Scientist: The target is the small subunit of exodeoxyribonuclease 7 from Actinomycetes, and the binder is a nanobody, both numbered sequentially.

Target: MSRSAPRATPPTEPAEAPAQQGDPVSYEAARDELADVVGRLEAGGLSLEESLTLWERGEHLAAVCTRLLAGARSRVEDVLARAEAADED

Starting nanobody: QVQLQESGGGLVQAGGSLRLSCAASGSTSRLKRFGWYRQAPGKEREQVAGIFYDYLERYADSVKGRFTISRDNDTVYLQMNSLKPEDTAVYYCAASETYTSWEEEYFKYWGQGTQVTVSS

A model of the two together, with the target as the first chain:
Amino acid sequence: MSRSAPRATPPTEPAEAPAQQGDPVSYEAARDELADVVGRLEAGGLSLEESLTLWERGEHLAAVCTRLLAGARSRVEDVLARAEAADED
Amino acid sequence: QVQLQESGGGLVQAGGSLRLSCAASGSTSRLKRFGWYRQAPGKEREQVAGIFYDYLERYADSVKGRFTISRDNDTVYLQMNSLKPEDTAVYYCAASETYTSWEEEYFKYWGQGTQVTVSS
Repeated sequence: MSRSAPRATPPTEPAEAPAQQGDPVSYEAARDELADVVGRLEAGGLSLEESLTLWERGEHLAAVCTRLLAGARSRVEDVLARAEAADED
Repeated sequence: QVQLQESGGGLVQAGGSLRLSCAASGSTSRLKRFGWYRQAPGKEREQVAGIFYDYLERYADSVKGRFTISRDNDTVYLQMNSLKPEDTAVYYCAASETYTSWEEEYFKYWGQGTQVTVSS
């Protein structure tokens, strides 16, 4: 059997979480929840298991923020492209 | 402001189950934590469960393994299984806009309570 092709791992782009039921519906909501998660971690008094739960939630929220910002950037780019097309007419 | 309304209390036999609900209304977007408290006649009010957002839960030792707190948007639940006569109390829902402490003094909003009675 030939060697399977080496798995080239491309440079990791920031993880972008898919939308999930129960995710914050806006960038501002995700940002605010992330700030609360960080604040709770910084306040201390958590078990290891509780800290890991919050850490995992925080990683997820950061990815949600990245997804929502990428969507906003794409919409701005579309608006600008349409404005340029209209001006050329 | 915020209003909390409990429901689901009642009379149940020992070993039975009840599910309490707490509906939050008003300016609820800033609520970060909910708790269930209970007070039996002649006793001090005690926290039985707490939840941060919808994913970090805490329980009093006396109810661990029997009670489960959960949250769905602006509604908080307390599933109570394997009920004992000692669980007889008025149960209160409480909510907080802060994230740092489970102490009762940091819960700003309170419901009026729902009676749970467990008969032997």

Where is the site?

Colleague: On a mostly helical surface, where the target's acidic E33, D36 and E50 and basic R40 and R57 surround nonpolar V37 and L54. The binder meets it through CDR2, K32 in CDR1 and Y99 in CDR3. Nothing here has been made or measured; all structures and outcomes are computed.

Scientist: How does the binder fare with Y53L+L56R+R58Y+T100A?

Colleague: It badly underperforms the start in silico, with no reliable pose. In CDR2, the changes remove Y53's hydrogen bond to target D36 and R58's salt bridge to target E50, either of which could matter.

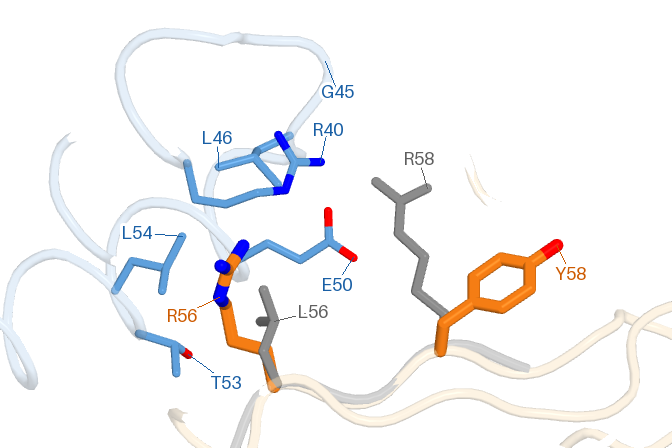
L56R and R58Y overlaid on the starting pose near target E50 and L54, with old side chains gray, new ones orange and target residues blue. Here and below, any dashes link polar atoms that lie close in one sampled model; only those that persist from model to model count as bonds in the text.

Scientist: What about Y55R+L56Y+E57K+R58F, all in CDR2?

Colleague: The modelled interaction gets much weaker, and the placement is uncertain. Y55 normally hydrogen-bonds to target E33 and lies against target R57, which might repel an arginine. The R58 salt bridge goes too.

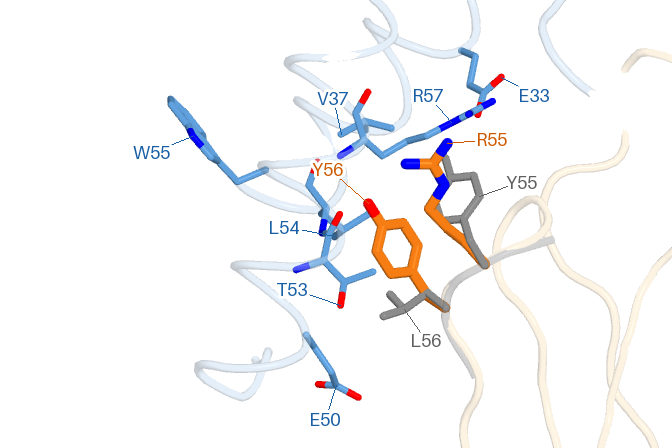
L56Y and Y55R overlaid on the starting pose near target E33, L54 and R57.

Scientist: And K32R+F52L+L56Y+Y99K?

Colleague: This design falls far behind in silico, without a trustworthy pose. Arginine could preserve K32's salt bridge to target D36, but leucine may not cover target V37 and L54 as F52 does. Lysine at 99 would also face target R40's positive charge.

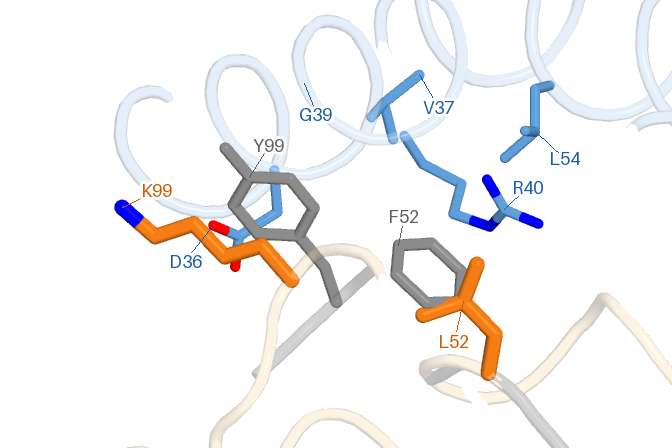
Y99K and F52L overlaid on the starting pose near target D36, V37 and R40.

Scientist: Suppose the changes are F52L+Y55W+Y99F?

Colleague: The modelled interaction weakens sharply, and no convincing pose emerges. Losing F52's central ring is a plausible cause, though the extra bulk at 55 and the missing hydroxyl at 99 could contribute.

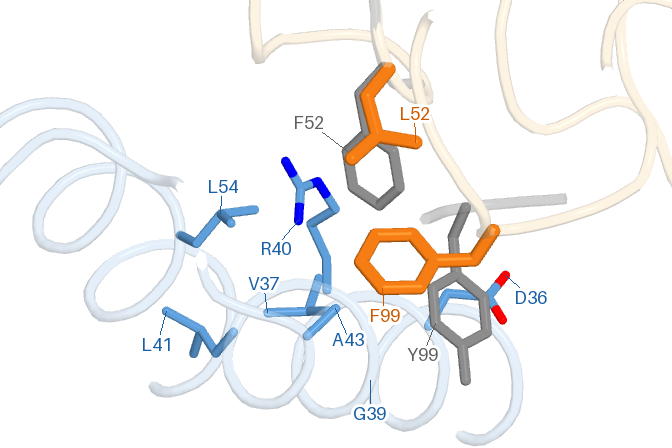
Y99F and F52L overlaid on the starting pose near target V37, G39 and R40.

Scientist: What does K108D do?

Colleague: It outperforms the start in silico and becomes the incumbent. Neither side chain at this CDR3 position steadily touches the target. Binder R58 gains packing against target E50, so the charge reversal may act indirectly, but the contacts explain little.

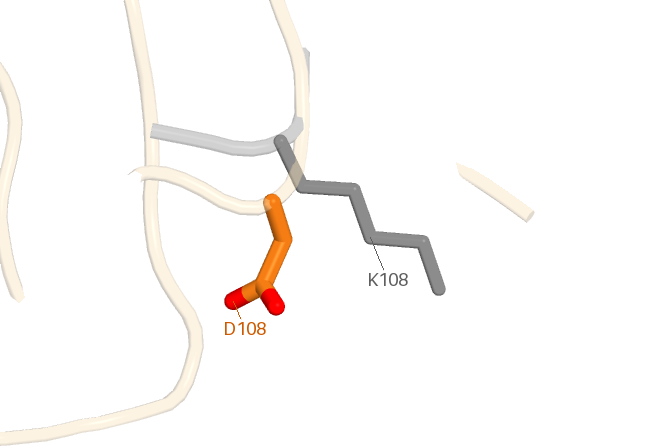
K108D, with no target residue near enough to draw.

Scientist: With D108 in place, how about F52Y+Y53R+Y55N+Y99W?

Colleague: That underperforms heavily in silico and has no dependable pose. Arginine might seem suited to target E33 and D36, but it replaces Y53's ring there while Y55's ring also disappears. Charge matching probably cannot make up for so much altered packing.

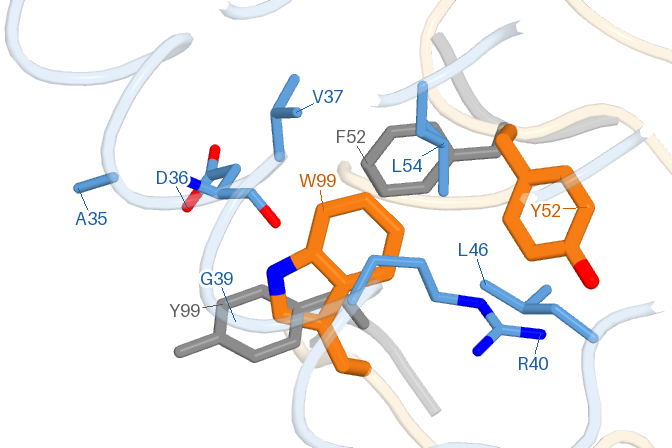
F52Y and Y99W overlaid on the incumbent's pose near target D36, R40 and L54.

Scientist: L56F alone?

Colleague: The modelled interaction gets weaker. Leucine rests on target E50, T53 and L54; phenylalanine trades T53 for L46, and binder F52 loses its packing on target R40. The larger ring seems to disturb its neighbour's fit.

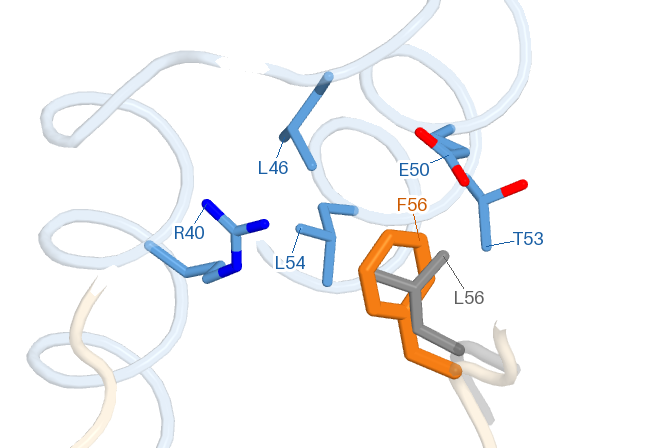
L56F near target L46, E50, T53 and L54.

Scientist: What happens with S101T in CDR3?

Colleague: It ties with the incumbent in silico and isn't kept. Serine has no lasting contact, and threonine's extra methyl only brings it within grazing distance of target R40 and A43. Binder R58 meanwhile loses its packing on target E50.

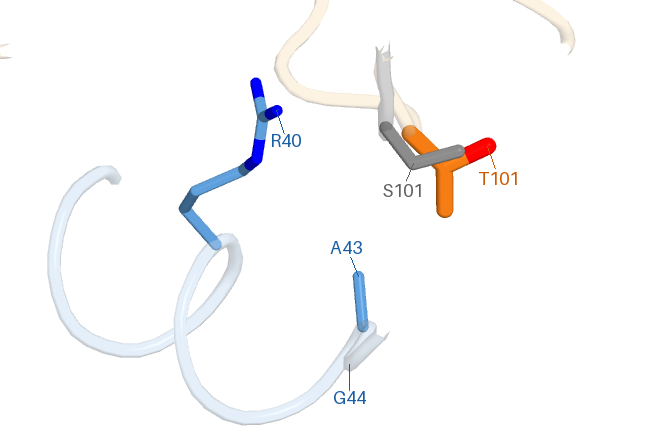
S101T near target R40, A43 and G44.

Scientist: And Y55W by itself?

Colleague: It underperforms in silico. Tryptophan keeps the hydrogen bond to target E33 and the contact with R57, and spreads onto V37, T53 and L54. However, packing on E33 is lost, as is binder R58's on target E50. Broader coverage apparently comes with a poorer fit.

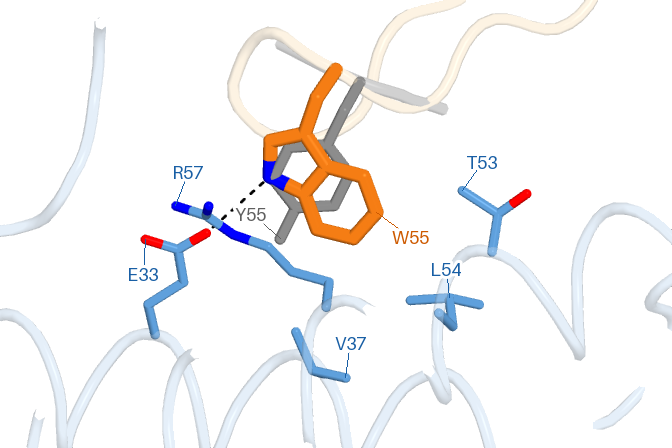
Y55W near target E33, V37, L54 and R57.

Scientist: How does Y55S+L56R+Y99E+E103D do?

Colleague: The modelled interaction is far weaker, with the pose unresolved. Serine is probably too short to replace Y55, arginine puts charge against nonpolar target L54, and glutamate at 99 would sit near acidic target D36. Binder E103 has no steady contact to lose.

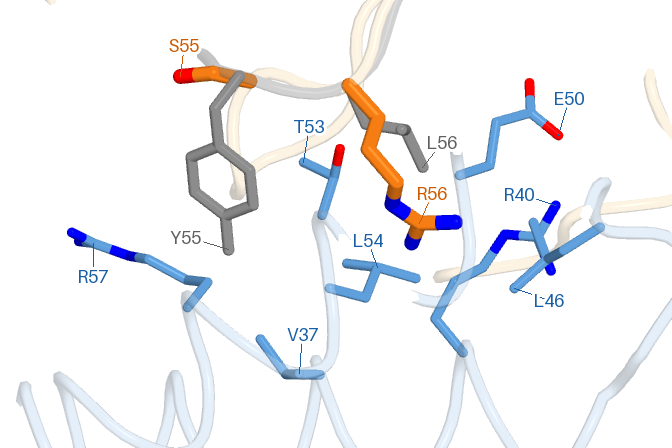
Y55S and L56R overlaid on the incumbent's pose near target E50, L54 and R57.

Scientist: What of E57T+Y99T+S101G?

Colleague: The modelled interaction gets stronger, making this the incumbent. Position 99 gives up packing on target G39 and R40 and keeps only D36, while 101 still makes no steady contact. Binder position 57 skims target E50 before and after, so removing its negative charge may ease repulsion. The changes share the credit.

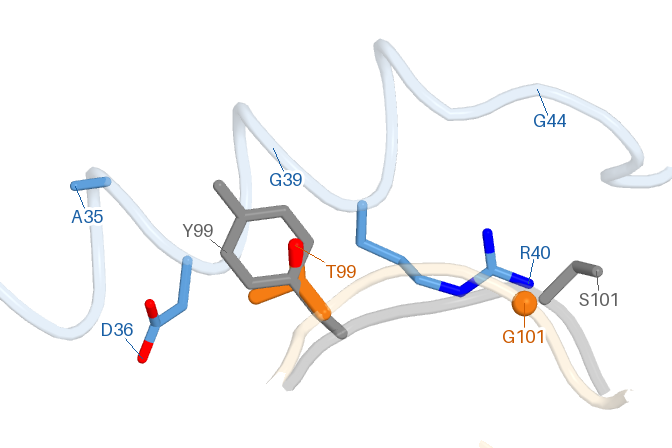
Y99T and S101G near target D36, G39 and R40.

Scientist: From there, F52Y+T99S+T100S+G101D?

Colleague: It underperforms by a wide margin in silico. Y52 and S99 both gain hydrogen bonds to target D36, the former to its backbone. But the ring at 52 retains packing only on target L54, leaving D36, V37 and R40, and position 100 lets go of target A43. The new bonds seem poor compensation.

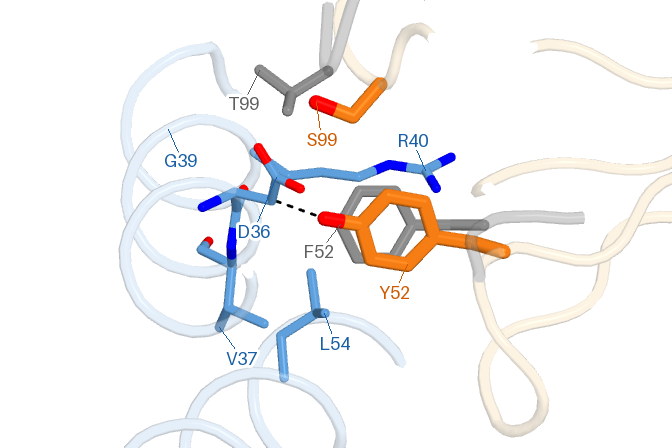
F52Y and T99S near target D36, V37, R40 and L54.

Scientist: What about T100R in CDR3?

Colleague: The modelled interaction stays about the same, so the incumbent stands. Threonine sits against target A43, whereas arginine only brushes R40 and A43. That small patch of packing appears dispensable.

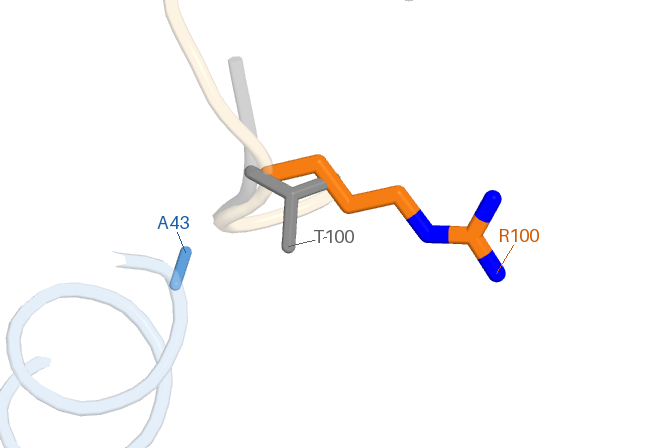
T100R near target A43.

Scientist: And Y53F+Y55Q+R58Y+T99I?

Colleague: In silico it does far worse and lacks a credible pose. Phenylalanine has no hydroxyl for target D36, and glutamine no ring for target R57. Tyrosine cannot reproduce R58's salt bridge to target E50 and may miss its hydrogen bond to the G45 backbone.

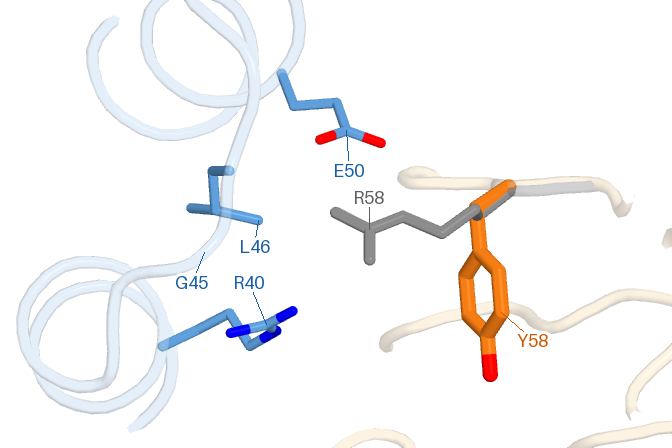
R58Y overlaid on the incumbent's pose near target R40, G45 and E50.

Scientist: Does F107Y alter anything?

Colleague: It performs level with the incumbent in silico and is left out. Neither ring at this CDR3 position stays in touch with the target, so the added hydroxyl has no evident partner there.

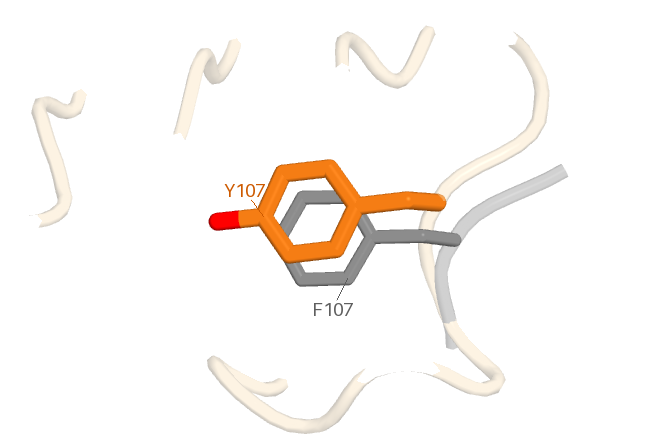
F107Y, with no target residue within drawing range.

Scientist: How about T99F?

Colleague: A weaker modelled interaction results. Phenylalanine reaches target G39 and R40 as well as D36, much as the original tyrosine does, so the contacts don't explain the decline. This spot may simply suit a compact side chain.

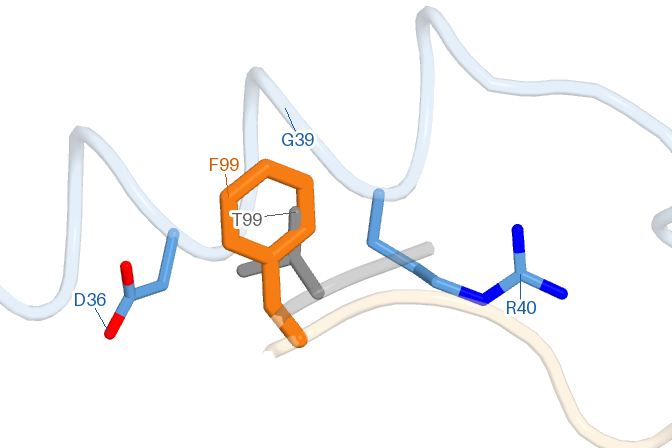
T99F near target D36, G39 and R40.

Scientist: What comes of L31I+R33L+E97T+T100R?

Colleague: It outperforms the incumbent in silico and replaces it. Binder positions 31 and 33 in CDR1 and 97 in CDR3 have no steady target contact before or after. R100 again only brushes the target, and that change is neutral alone. Binder T99 gains packing on target G39, hinting that the loops settle differently, though no single change can be credited.

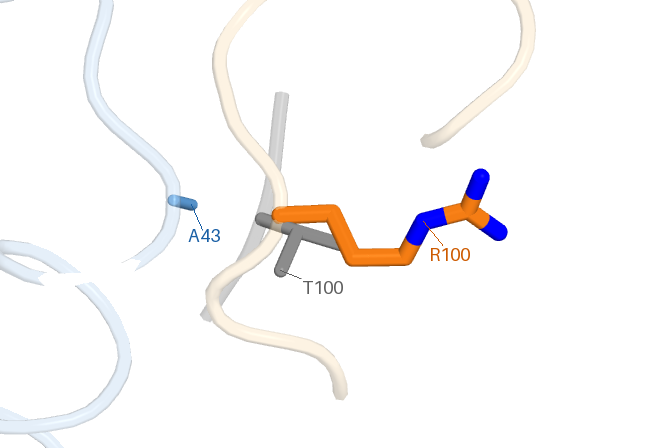
T100R near target A43.

Scientist: And L56M+R58M+G101A?

Colleague: The modelled interaction becomes much weaker. M56 holds target E50 and L54 but loses T53. Uncharged M58 forfeits the salt bridge to target E50 and the hydrogen bond to the G45 backbone, probably the main cost. Position 101 still just grazes target R40, and binder T99 slips off target G39.

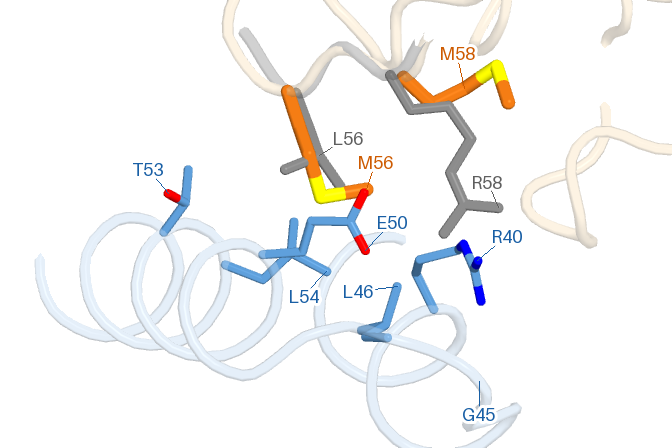
L56M and R58M near target G45, E50, T53 and L54.

Scientist: Which design is best overall?

Colleague: The one carrying L31I+R33L+E57T+E97T+Y99T+T100R+S101G+K108D. It far outperforms the start in silico, although its predicted interface is only moderately confident.

Its sequence: QVQLQESGGGLVQAGGSLRLSCAASGSTSRIKLFGWYRQAPGKEREQVAGIFYDYLTRYADSVKGRFTISRDNDTVYLQMNSLKPEDTAVYYCAASTTTRGWEEEYFDYWGQGTQVTVSS

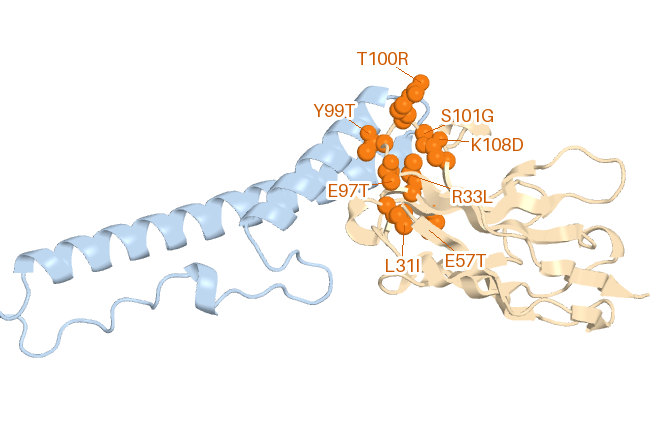
The final complex, with the target pale blue, the binder pale orange and side chains that differ from the start as orange spheres.

Scientist: So what does this target want from a binder?

Colleague: The predictions favor keeping the CDR2 contacts intact. That means a nonpolar ring, F52, over target V37, R40 and L54; tyrosines at 53 and 55 hydrogen-bonding to target D36 and E33; and a modest aliphatic L56 against target T53 and L54. Positive K32 and R58 flank these, pairing with target D36 and E50, while compact T99 lies along target D36, G39 and R40. The evidence is clearest at 55, 56 and 99, which are each changed alone.

Avoid bulkier rings at those positions, losing the charge at 58, or replacing several contact residues together. The predicted gains come mostly from changes at the edge of the interface or beyond it, with the CDR2 core preserved.